# Shaping a nanobody against a Rieske-type ferredoxin

The target is the ferredoxin subunit of a non-heme iron oxygenase from Betaproteobacteria.

Target sequence: MNTNWTDLMPLTDSFEGEVVRVELANKNLAIYQINGKVYCTDNQCTHGNALLSDGVIDGYEIECPFHQGRFDIRDGRVMCDPAEKALKSYPILIKEDRIWVDLN

Starting nanobody: QVQLQESGGGLVQAGGSLRLSCAASGRIFSKMIFGWFRQAPGKEREFVAAIVWRYGSTNYADSVKGRFTISRDNAKNTVYLQMNSLKPEDTAVYYCAAGRFGTRPDAYDYWGQGTQVTVSS

Predicted structure:
């Protein structure tokens, strides 16, 4: 199986309890750190034109900044209305103090 | 503490355009939400548009979608409302507001004094 890891950012630019945006040529990603682990989802809220990196983390949930939709950060599943469609989540690898993602 | 000052209001013909500015001074934190609200005589203050300071997520009232654009310039501590295709129904006092994290309308803690927009037929 060919896995194509993409180098995203230094691990030191990700902080506990924070979410940041990483913009690639064809992807807009949200990078979260919760309890010492790093997670990645698509950054576009599936309900609207809002970015999850502008939202609020509560435990393992991310709340969309305007619509109060919530998603589980670990797998992208919908947690409450008005969200109806899950976020895509991506595997993360930490290597040489950098965050890598599998976009396939 | 944030202080907000609106400008750019005035009289404009229907179909015209106007750009409002909201100059912010004081402490602005990264996920602060800036909003535009409006109030016509005899009506309640209504939401128009909002933007999150850090990455620029936006939200619009249905009545203004496609006609109004909210934006911000982080370097100038200024939020803008570009209003195109104006209608007499857009006549109101427009207020800039700022709030803490979250998306709830009642989370706006700071308000400007308002600027009058009058759209003539």
């Amino acid at each position: 199986m060919n896995t194509n890891w993409t180098d995203l950012m230094p691990l030191t630019d990700s902080f506990e309890g924070e979410v940041v945006r990483v913009e690639l040529a064809n992807k807009n990603l949200a990078i979260y750190q919760i309890n010492g682990k790093v997670y990645c989802t698509d950054n576009q809220c599936t309900h609207g034109n809002a970015l999850l990196s502008d939202g609020v983390i509560d435990g393992y949930e991310i709340e969309c900044p305007f619509h109060q939709g919530r998603f589980d950060i670990r797998d992208g599943r919908v947690m409450c209305d008005p969200a109806e469609k899950a976020l895509k989540s991506y595997p993360i690898l930490i290597k040489e103090d950098r965050i890598w993602v599998d976009l396939n | 503490q944030v202080q907000l000052q609106e400008s750019g209001g005035g009289l404009v013909q229907a179909g015209g355009s106007l750009r409002l500015s909201c100059a912010a001074s004081g402490r602005i934190f990264s996920k602060m939400i800036f909003g535009w609200f409006r109030q016509a005589p005899g009506k309640e203050r209504e939401f128009v548009a909002a933007i999150v300071w850090r990455y620029g997520s936006t939200n619009y009232a249905d009545s203004v979608k496609g006609r109004f654009t909210i934006s911000r310039d982080n370097a100038k501590n200024t939020v803008y409302l570009q209003m195109n295709s104006l209608k007499p129904e857009d006549t109101a006092v427009y207020y800039c507001a700022a709030g803490r994290f979250g998306t709830r309308p009642d989370a706006y803690d700071y308000w400007g004094q308002g600027t009058q927009v009058t759209v003539s037929s």

Residues are numbered sequentially along each chain, with no antibody numbering scheme. All structures and binding effects described here are computed, and however plausible, none has been measured.

The site centres on the target's D54, in a short helix, and F66, in a loop. In the starting design, the binder's CDR2 gathers around D54: V52, Y55 and S57 pack against it, and the backbones of Y55, G56 and S57 hydrogen-bond to it, as does the S57 hydroxyl. The binder's I33, A50, V52, N59 and T103 lie against the target's F66, while K31 in CDR1 hydrogen-bonds to the backbone of the target's S53 and G55.

Each mutant carries a pair of swaps in the binder and is compared with the baseline, the best design up to that point.

## 1. S57→T and N59→R

With S57→T and N59→R, the mutant severely underperforms in silico. In the baseline, S57 hydrogen-bonds to the target's D54 and L51 backbone, and N59 rests on the target's F66. The mutant has no reliable pose. Threonine keeps a hydroxyl, but its added methyl may crowd the site, or the long arginine may fit poorly.

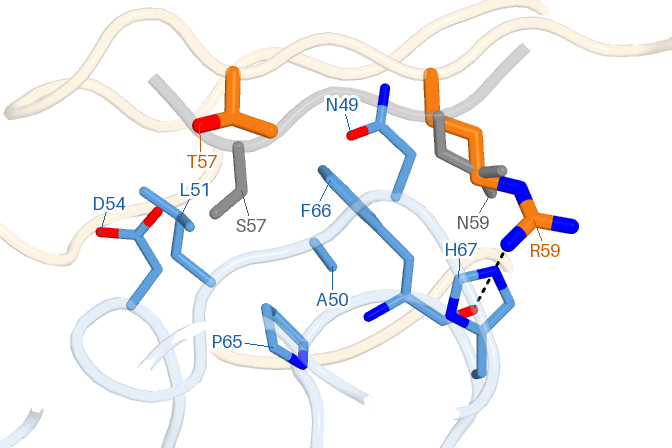
S57→T and N59→R near target L51, D54 and F66, with old side chains gray, new ones orange and target residues blue. Here and below, any dashes link polar atoms that lie close in one sampled model; the text goes by what most predictions agree on, which may be fewer bonds.

## 2. S57→F and T103→V

The swaps S57→F and T103→V come out far behind in the prediction. No convincing complex forms. Phenylalanine puts a large ring where a small hydroxyl meets the target's D54, which seems more disruptive than a similarly sized valine in CDR3 beside the target's F66.

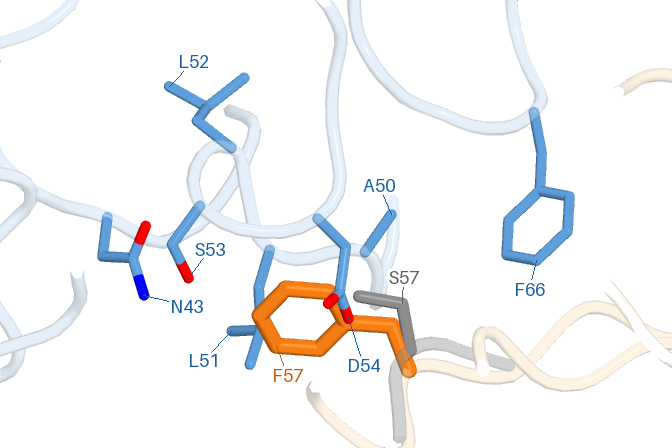
S57→F laid onto the earlier pose, near target A50, L51 and D54.

## 3. S57→A and T58→K

Combining S57→A with T58→K is expected to reduce affinity sharply. The binder's placement becomes uncertain. Alanine adds no bulk but lacks the hydroxyl, and T58 only grazes the target's N49 and F66. Lost hydrogen bonding at position 57 is therefore a plausible cause, though the lysine may contribute.

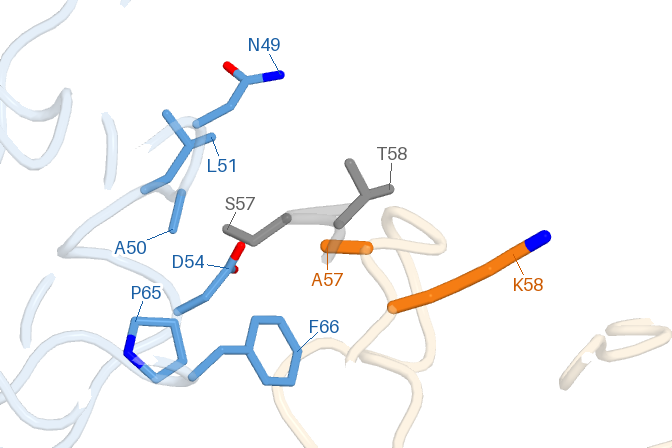
S57→A and T58→K near target N49, L51, D54 and F66.

## 4. F101→I and D109→A

The mutant with F101→I and D109→A outperforms the starting design in silico and becomes the baseline. In CDR3, F101 only brushes the target's V56, whereas isoleucine packs against it, perhaps because a branched aliphatic chain fits valine better than a flat ring does. Position 109 makes no lasting contact in either form, and the binder's K31 loses its hydrogen bond to the target's S53.

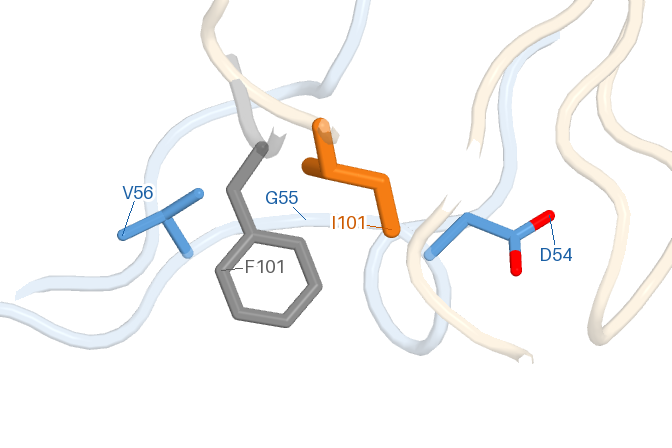
F101→I near target D54, G55 and V56.

## 5. G56→F and R104→Q

After G56→F and R104→Q, the modelled interface deteriorates drastically. No dependable pose remains. R104 has no stable contact to lose, but the G56 backbone hydrogen-bonds to the target's D54. Glycine permits turns that other residues resist, so phenylalanine may distort this part of CDR2.

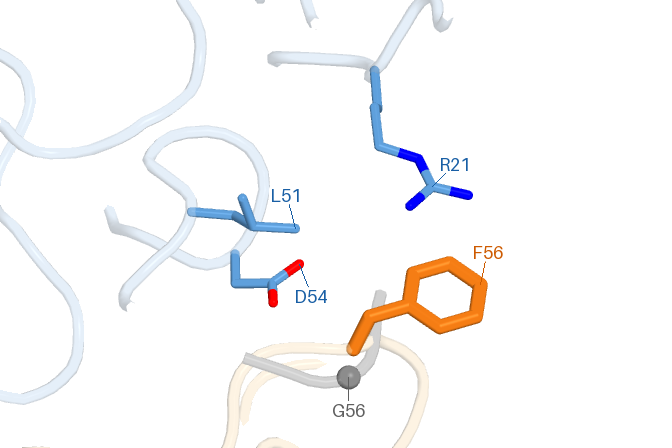
G56→F near target R21, L51 and D54.

## 6. V52→A and D106→E

V52→A together with D106→E comes out ahead in the prediction, and both swaps join the baseline. V52 packs against the target's D54 and F66, while alanine keeps only D54. Position 106 stays off the interface. A smaller side chain may let CDR2 settle more comfortably, but the contacts alone do not explain the gain.

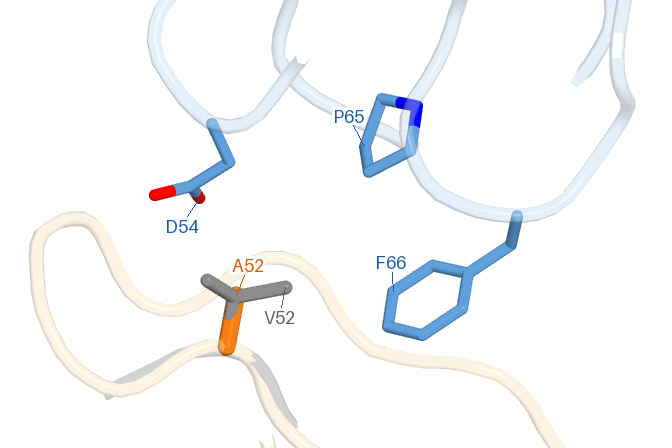
V52→A near target D54, P65 and F66.

## 7. R54→Y and T58→D

The pair R54→Y and T58→D underperforms by a wide margin in silico. R54 skims the target's V19, V20 and D54, and tyrosine skims only D54. Position 58 remains peripheral. The binder's S57 loses contact with the target's A50, although I101 and G102 gain contacts with the target's E63 and P65. Removing a positive charge and adding a negative one may be unfavourable on this acidic surface.

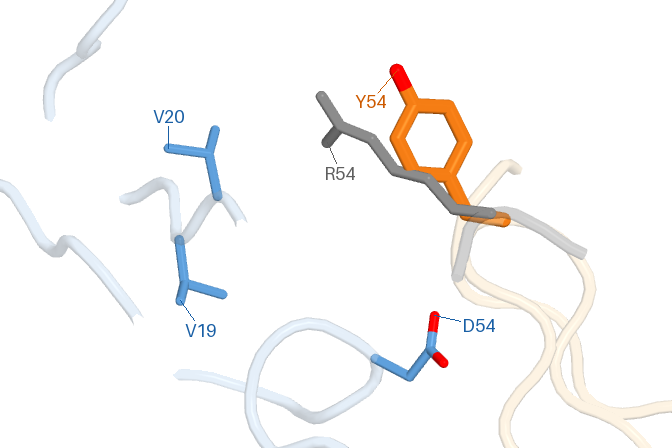
R54→Y near target V19, V20 and D54.

## 8. Y55→R and G56→M

A steep loss of affinity is predicted for Y55→R with G56→M. In the baseline, Y55 lies across the target's V20, R21, S53 and D54 and hydrogen-bonds to the R21 backbone. The mutant finds no settled pose. Arginine could be repelled by the target's R21, and methionine may strain the glycine turn.

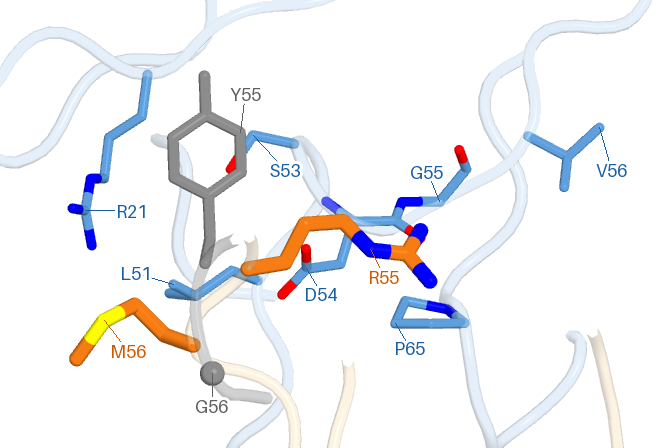
Y55→R and G56→M laid onto the earlier pose, near target R21, S53 and D54.

## 9. A52→Y and Y55→Q

The modelled interface deteriorates greatly with A52→Y and Y55→Q. Its geometry becomes unreliable. Tyrosine probably overfills the space that alanine occupies against the target's D54, while glutamine gives up the broad ring surface at position 55. Either could be enough.

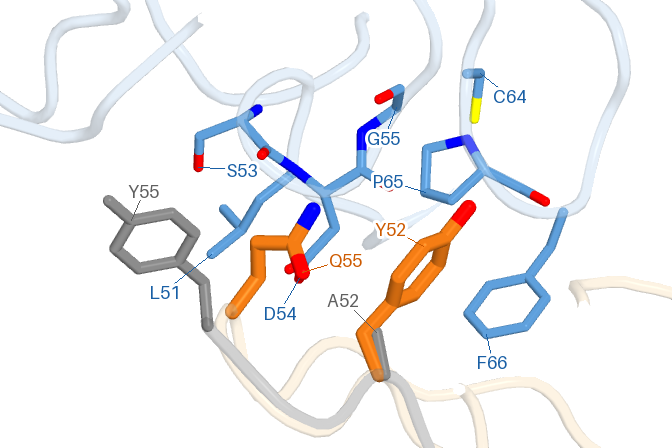
A52→Y and Y55→Q laid onto the earlier pose, near target S53, D54 and F66.

## 10. I101→F and G102→M

Introducing I101→F and G102→M leaves the mutant behind the baseline in the prediction. The restored phenylalanine packs on the target's V56, as isoleucine does, and methionine newly reaches the target's Q68. The added contact brings no net benefit, possibly because the ring fits less well or CDR3 loses glycine's flexibility.

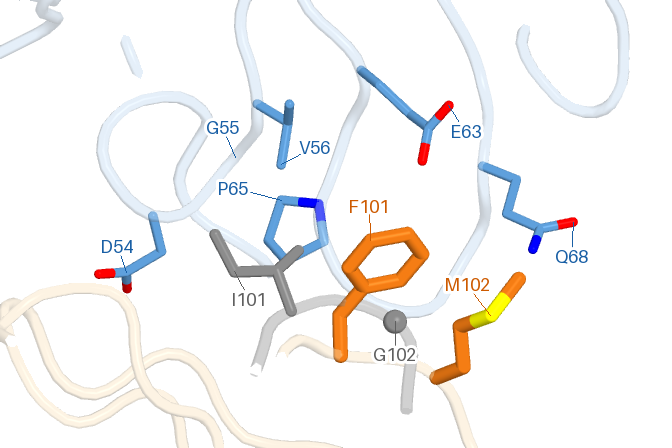
I101→F and G102→M near target V56, P65 and Q68.

## 11. A50→V and Y55→N

The A50→V, Y55→N mutant falls far behind in the prediction. It cannot be placed with confidence. The binder's A50 sits against the target's F66, where valine may be too bulky, and asparagine is probably too short to span the target surface from V20 to D54 as tyrosine does.

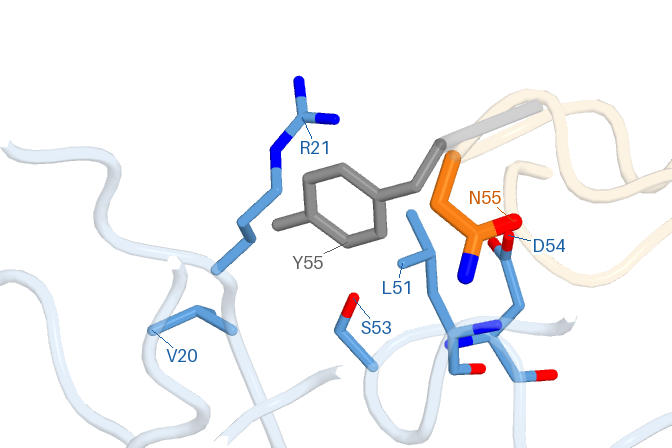
Y55→N laid onto the earlier pose, near target V20, R21, S53 and D54.

## 12. I51→V and Y55→F

With I51→V and Y55→F, the mutant underperforms heavily in silico. Valine loses a marginal contact with the target's F66. Phenylalanine preserves the ring's packing and hydrogen-bonds through its backbone to the target's R21 and D54, but has no hydroxyl to offer the R21 backbone. That loss may matter, although the contacts hardly account for so large a drop: the binder's I33 and G102 even gain contacts with the target's P65.

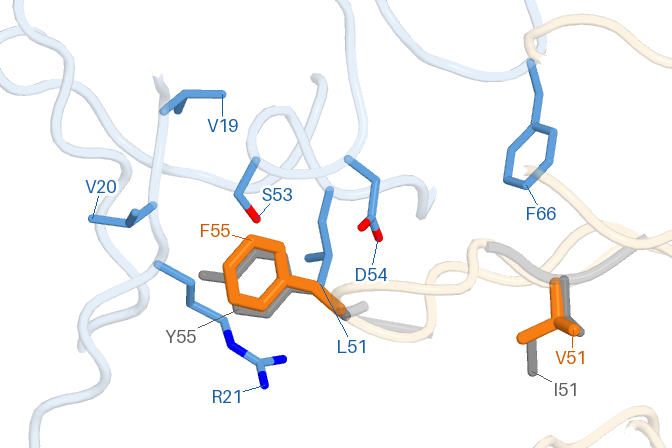
I51→V and Y55→F near target V20, R21, D54 and F66.

## 13. I33→Y and R54→Q

I33→Y paired with R54→Q is expected to reduce affinity. Tyrosine packs on the target's F66, as isoleucine does, and the binder's A52 now touches that ring too. Glutamine only grazes the target's S53 and D54. The contacts offer no clear cause, but this mutant, like mutant 7, removes a positive charge near the target's D54.

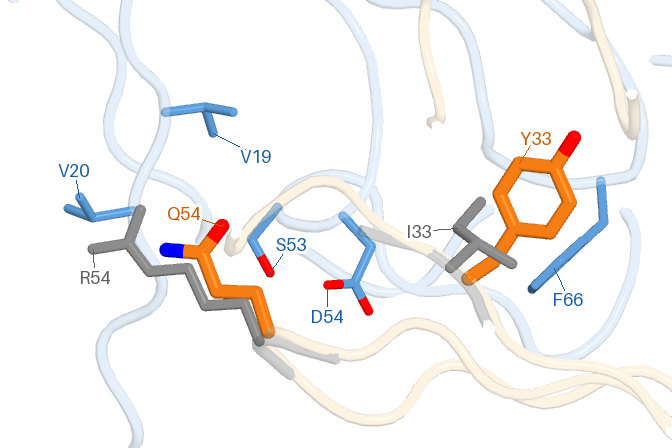
I33→Y and R54→Q near target S53, D54 and F66.

## 14. A52→H and I101→M

The prediction puts A52→H with I101→M a long way behind. No trustworthy pose emerges. Methionine remains hydrophobic and might still meet the target's V56, so the likelier problem is histidine, another ring forced into the small space beside the target's D54.

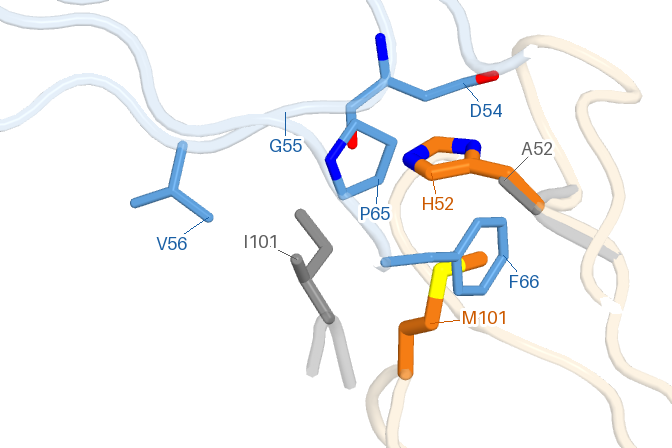
A52→H and I101→M laid onto the earlier pose, near target D54, V56 and F66.

## 15. Y55→L and G56→R

Under Y55→L and G56→R, the modelled interface deteriorates severely. The binder has no well-defined position. Leucine lacks the ring and hydroxyl that engage the target's R21. Arginine might seem a good partner for the target's D54, but position 56 binds it through the backbone, whose shape may depend on glycine.

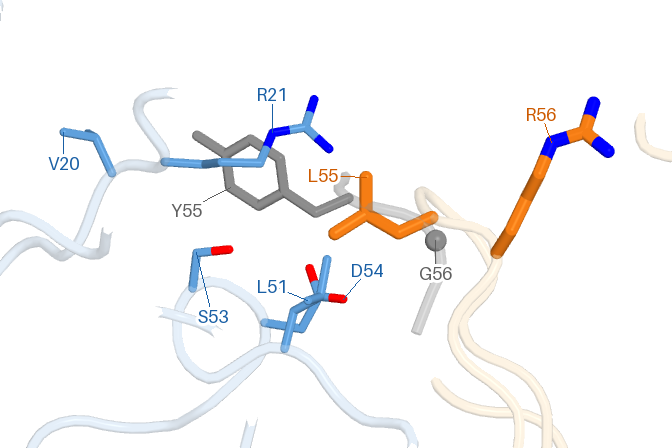
Y55→L and G56→R near target V20, R21 and D54.

## 16. S57→N and N59→W

The mutant carrying S57→N and N59→W is expected to bind much more weakly. Its pose is unresolved. Asparagine can hydrogen-bond but probably cannot reproduce serine's close fit between the target's L51 and D54, and tryptophan adds considerable bulk beside the target's F66.

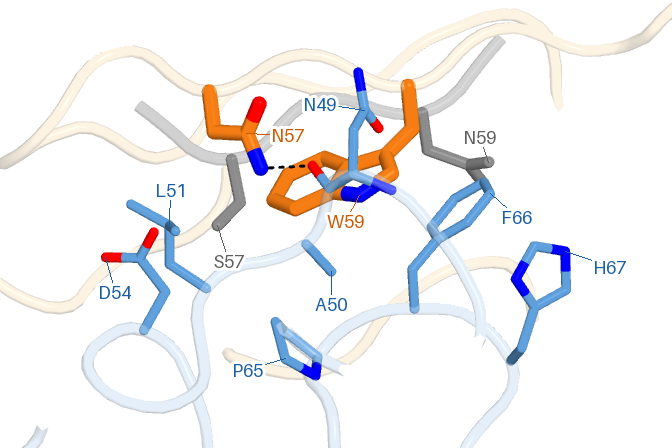
S57→N and N59→W near target L51, D54, F66 and H67.

## 17. I28→T and A107→D

With I28→T and A107→D, the modelled interface improves, and this mutant becomes the baseline. Neither position, in CDR1 and CDR3 respectively, holds a contact before or after. Elsewhere, the binder's K31 forms a salt bridge with the target's E18, I101 packs on the target's E63, and G102 makes a backbone hydrogen bond with the target's P65. The effect seems indirect, perhaps through loop positioning. The I101 and G102 contacts also appear in mutant 7, so they guarantee nothing alone.

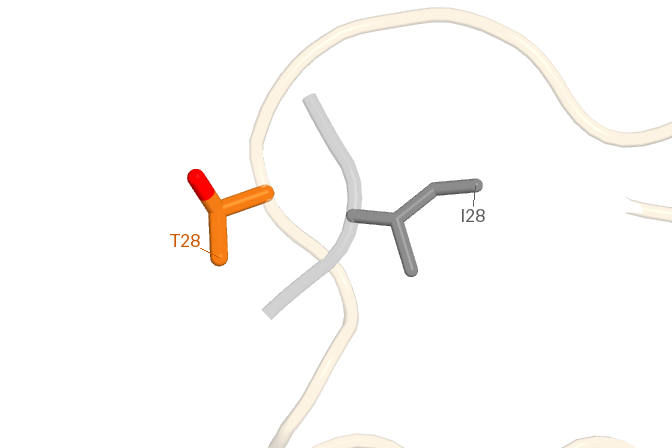
I28→T with the old binder laid onto the new pose and no target residue close enough to be drawn.

## 18. A50→L and G102→L

A50→L and G102→L together underperform drastically in silico. The complex loses any credible pose. Leucine at binder position 50 may collide with the target's F66, while at 102 it may keep the backbone from approaching the target's P65.

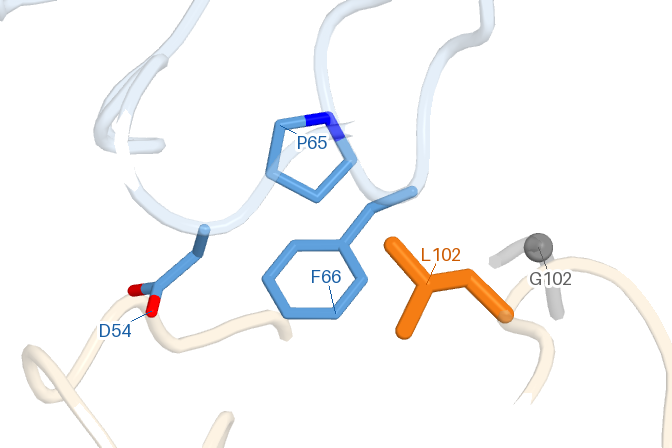
G102→L near target D54, P65 and F66.

## 19. F29→L and I101→G

Affinity is expected to fall with F29→L and I101→G. Position 29 stays clear of the target. I101 packs against the target's V56, E63, C64 and P65, and glycine retains none of this. The binder's G102 also loses its bond to the target's P65, and T103 leaves the target's F66, suggesting that isoleucine anchors this stretch of CDR3.

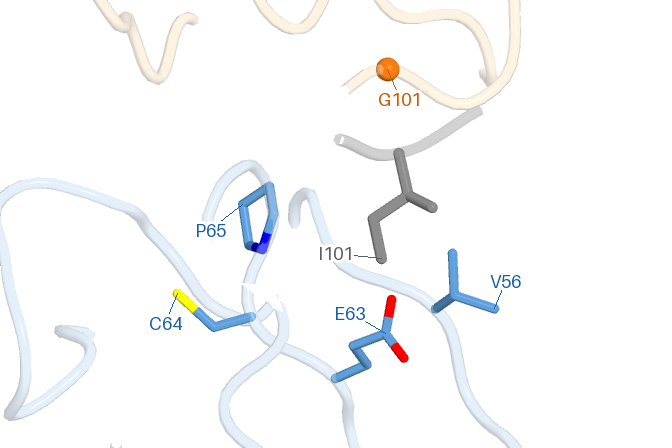
I101→G near target V56, E63, C64 and P65.

## What the target favours

The best design is mutant 17, which accumulates I28→T, V52→A, F101→I, D106→E, A107→D and D109→A. It comes out far ahead of the start in the prediction, with moderate confidence in its modelled interface.

Final nanobody: QVQLQESGGGLVQAGGSLRLSCAASGRTFSKMIFGWFRQAPGKEREFVAAIAWRYGSTNYADSVKGRFTISRDNAKNTVYLQMNSLKPEDTAVYYCAAGRIGTRPEDYAYWGQGTQVTVSS

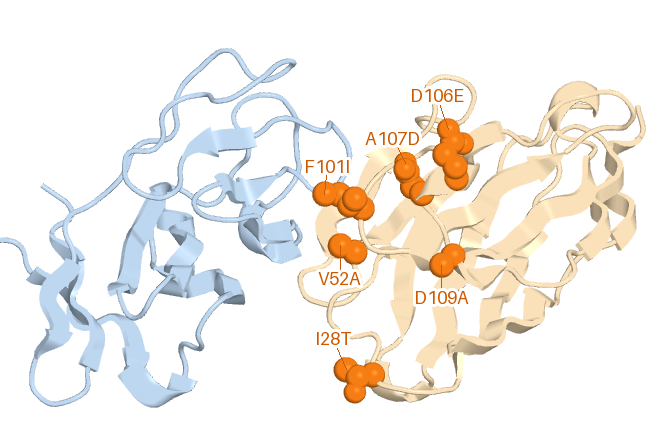
The final complex, with the target pale blue, the binder pale orange and side chains that differ from the start as orange spheres.

Because every swap has a partner, individual preferences remain inferences. Around the target's D54, the predictions favour a compact CDR2: alanine at 52, glycine at 56 and serine at 57, with tyrosine at 55 supplying both a ring and a hydroxyl toward the target's R21. Every mutant that alters 55, 56 or 57 falls far behind, even with conservative swaps.

Against the target's F66, the predictions favour the binder's modestly sized I33, A50, N59 and T103, with N59 also hydrogen-bonding to the target's H67. In CDR3, they favour a branched hydrophobic residue at 101 for the target's V56 and E63–P65 patch, and glycine at 102 beside P65. The binder's K31 provides a positive partner for the target's E18.

The predictions argue against adding bulk at binder positions 33, 50, 52, 56, 57, 59 or 102, removing the side chain at 101 and, more tentatively, losing the positive charge at 54.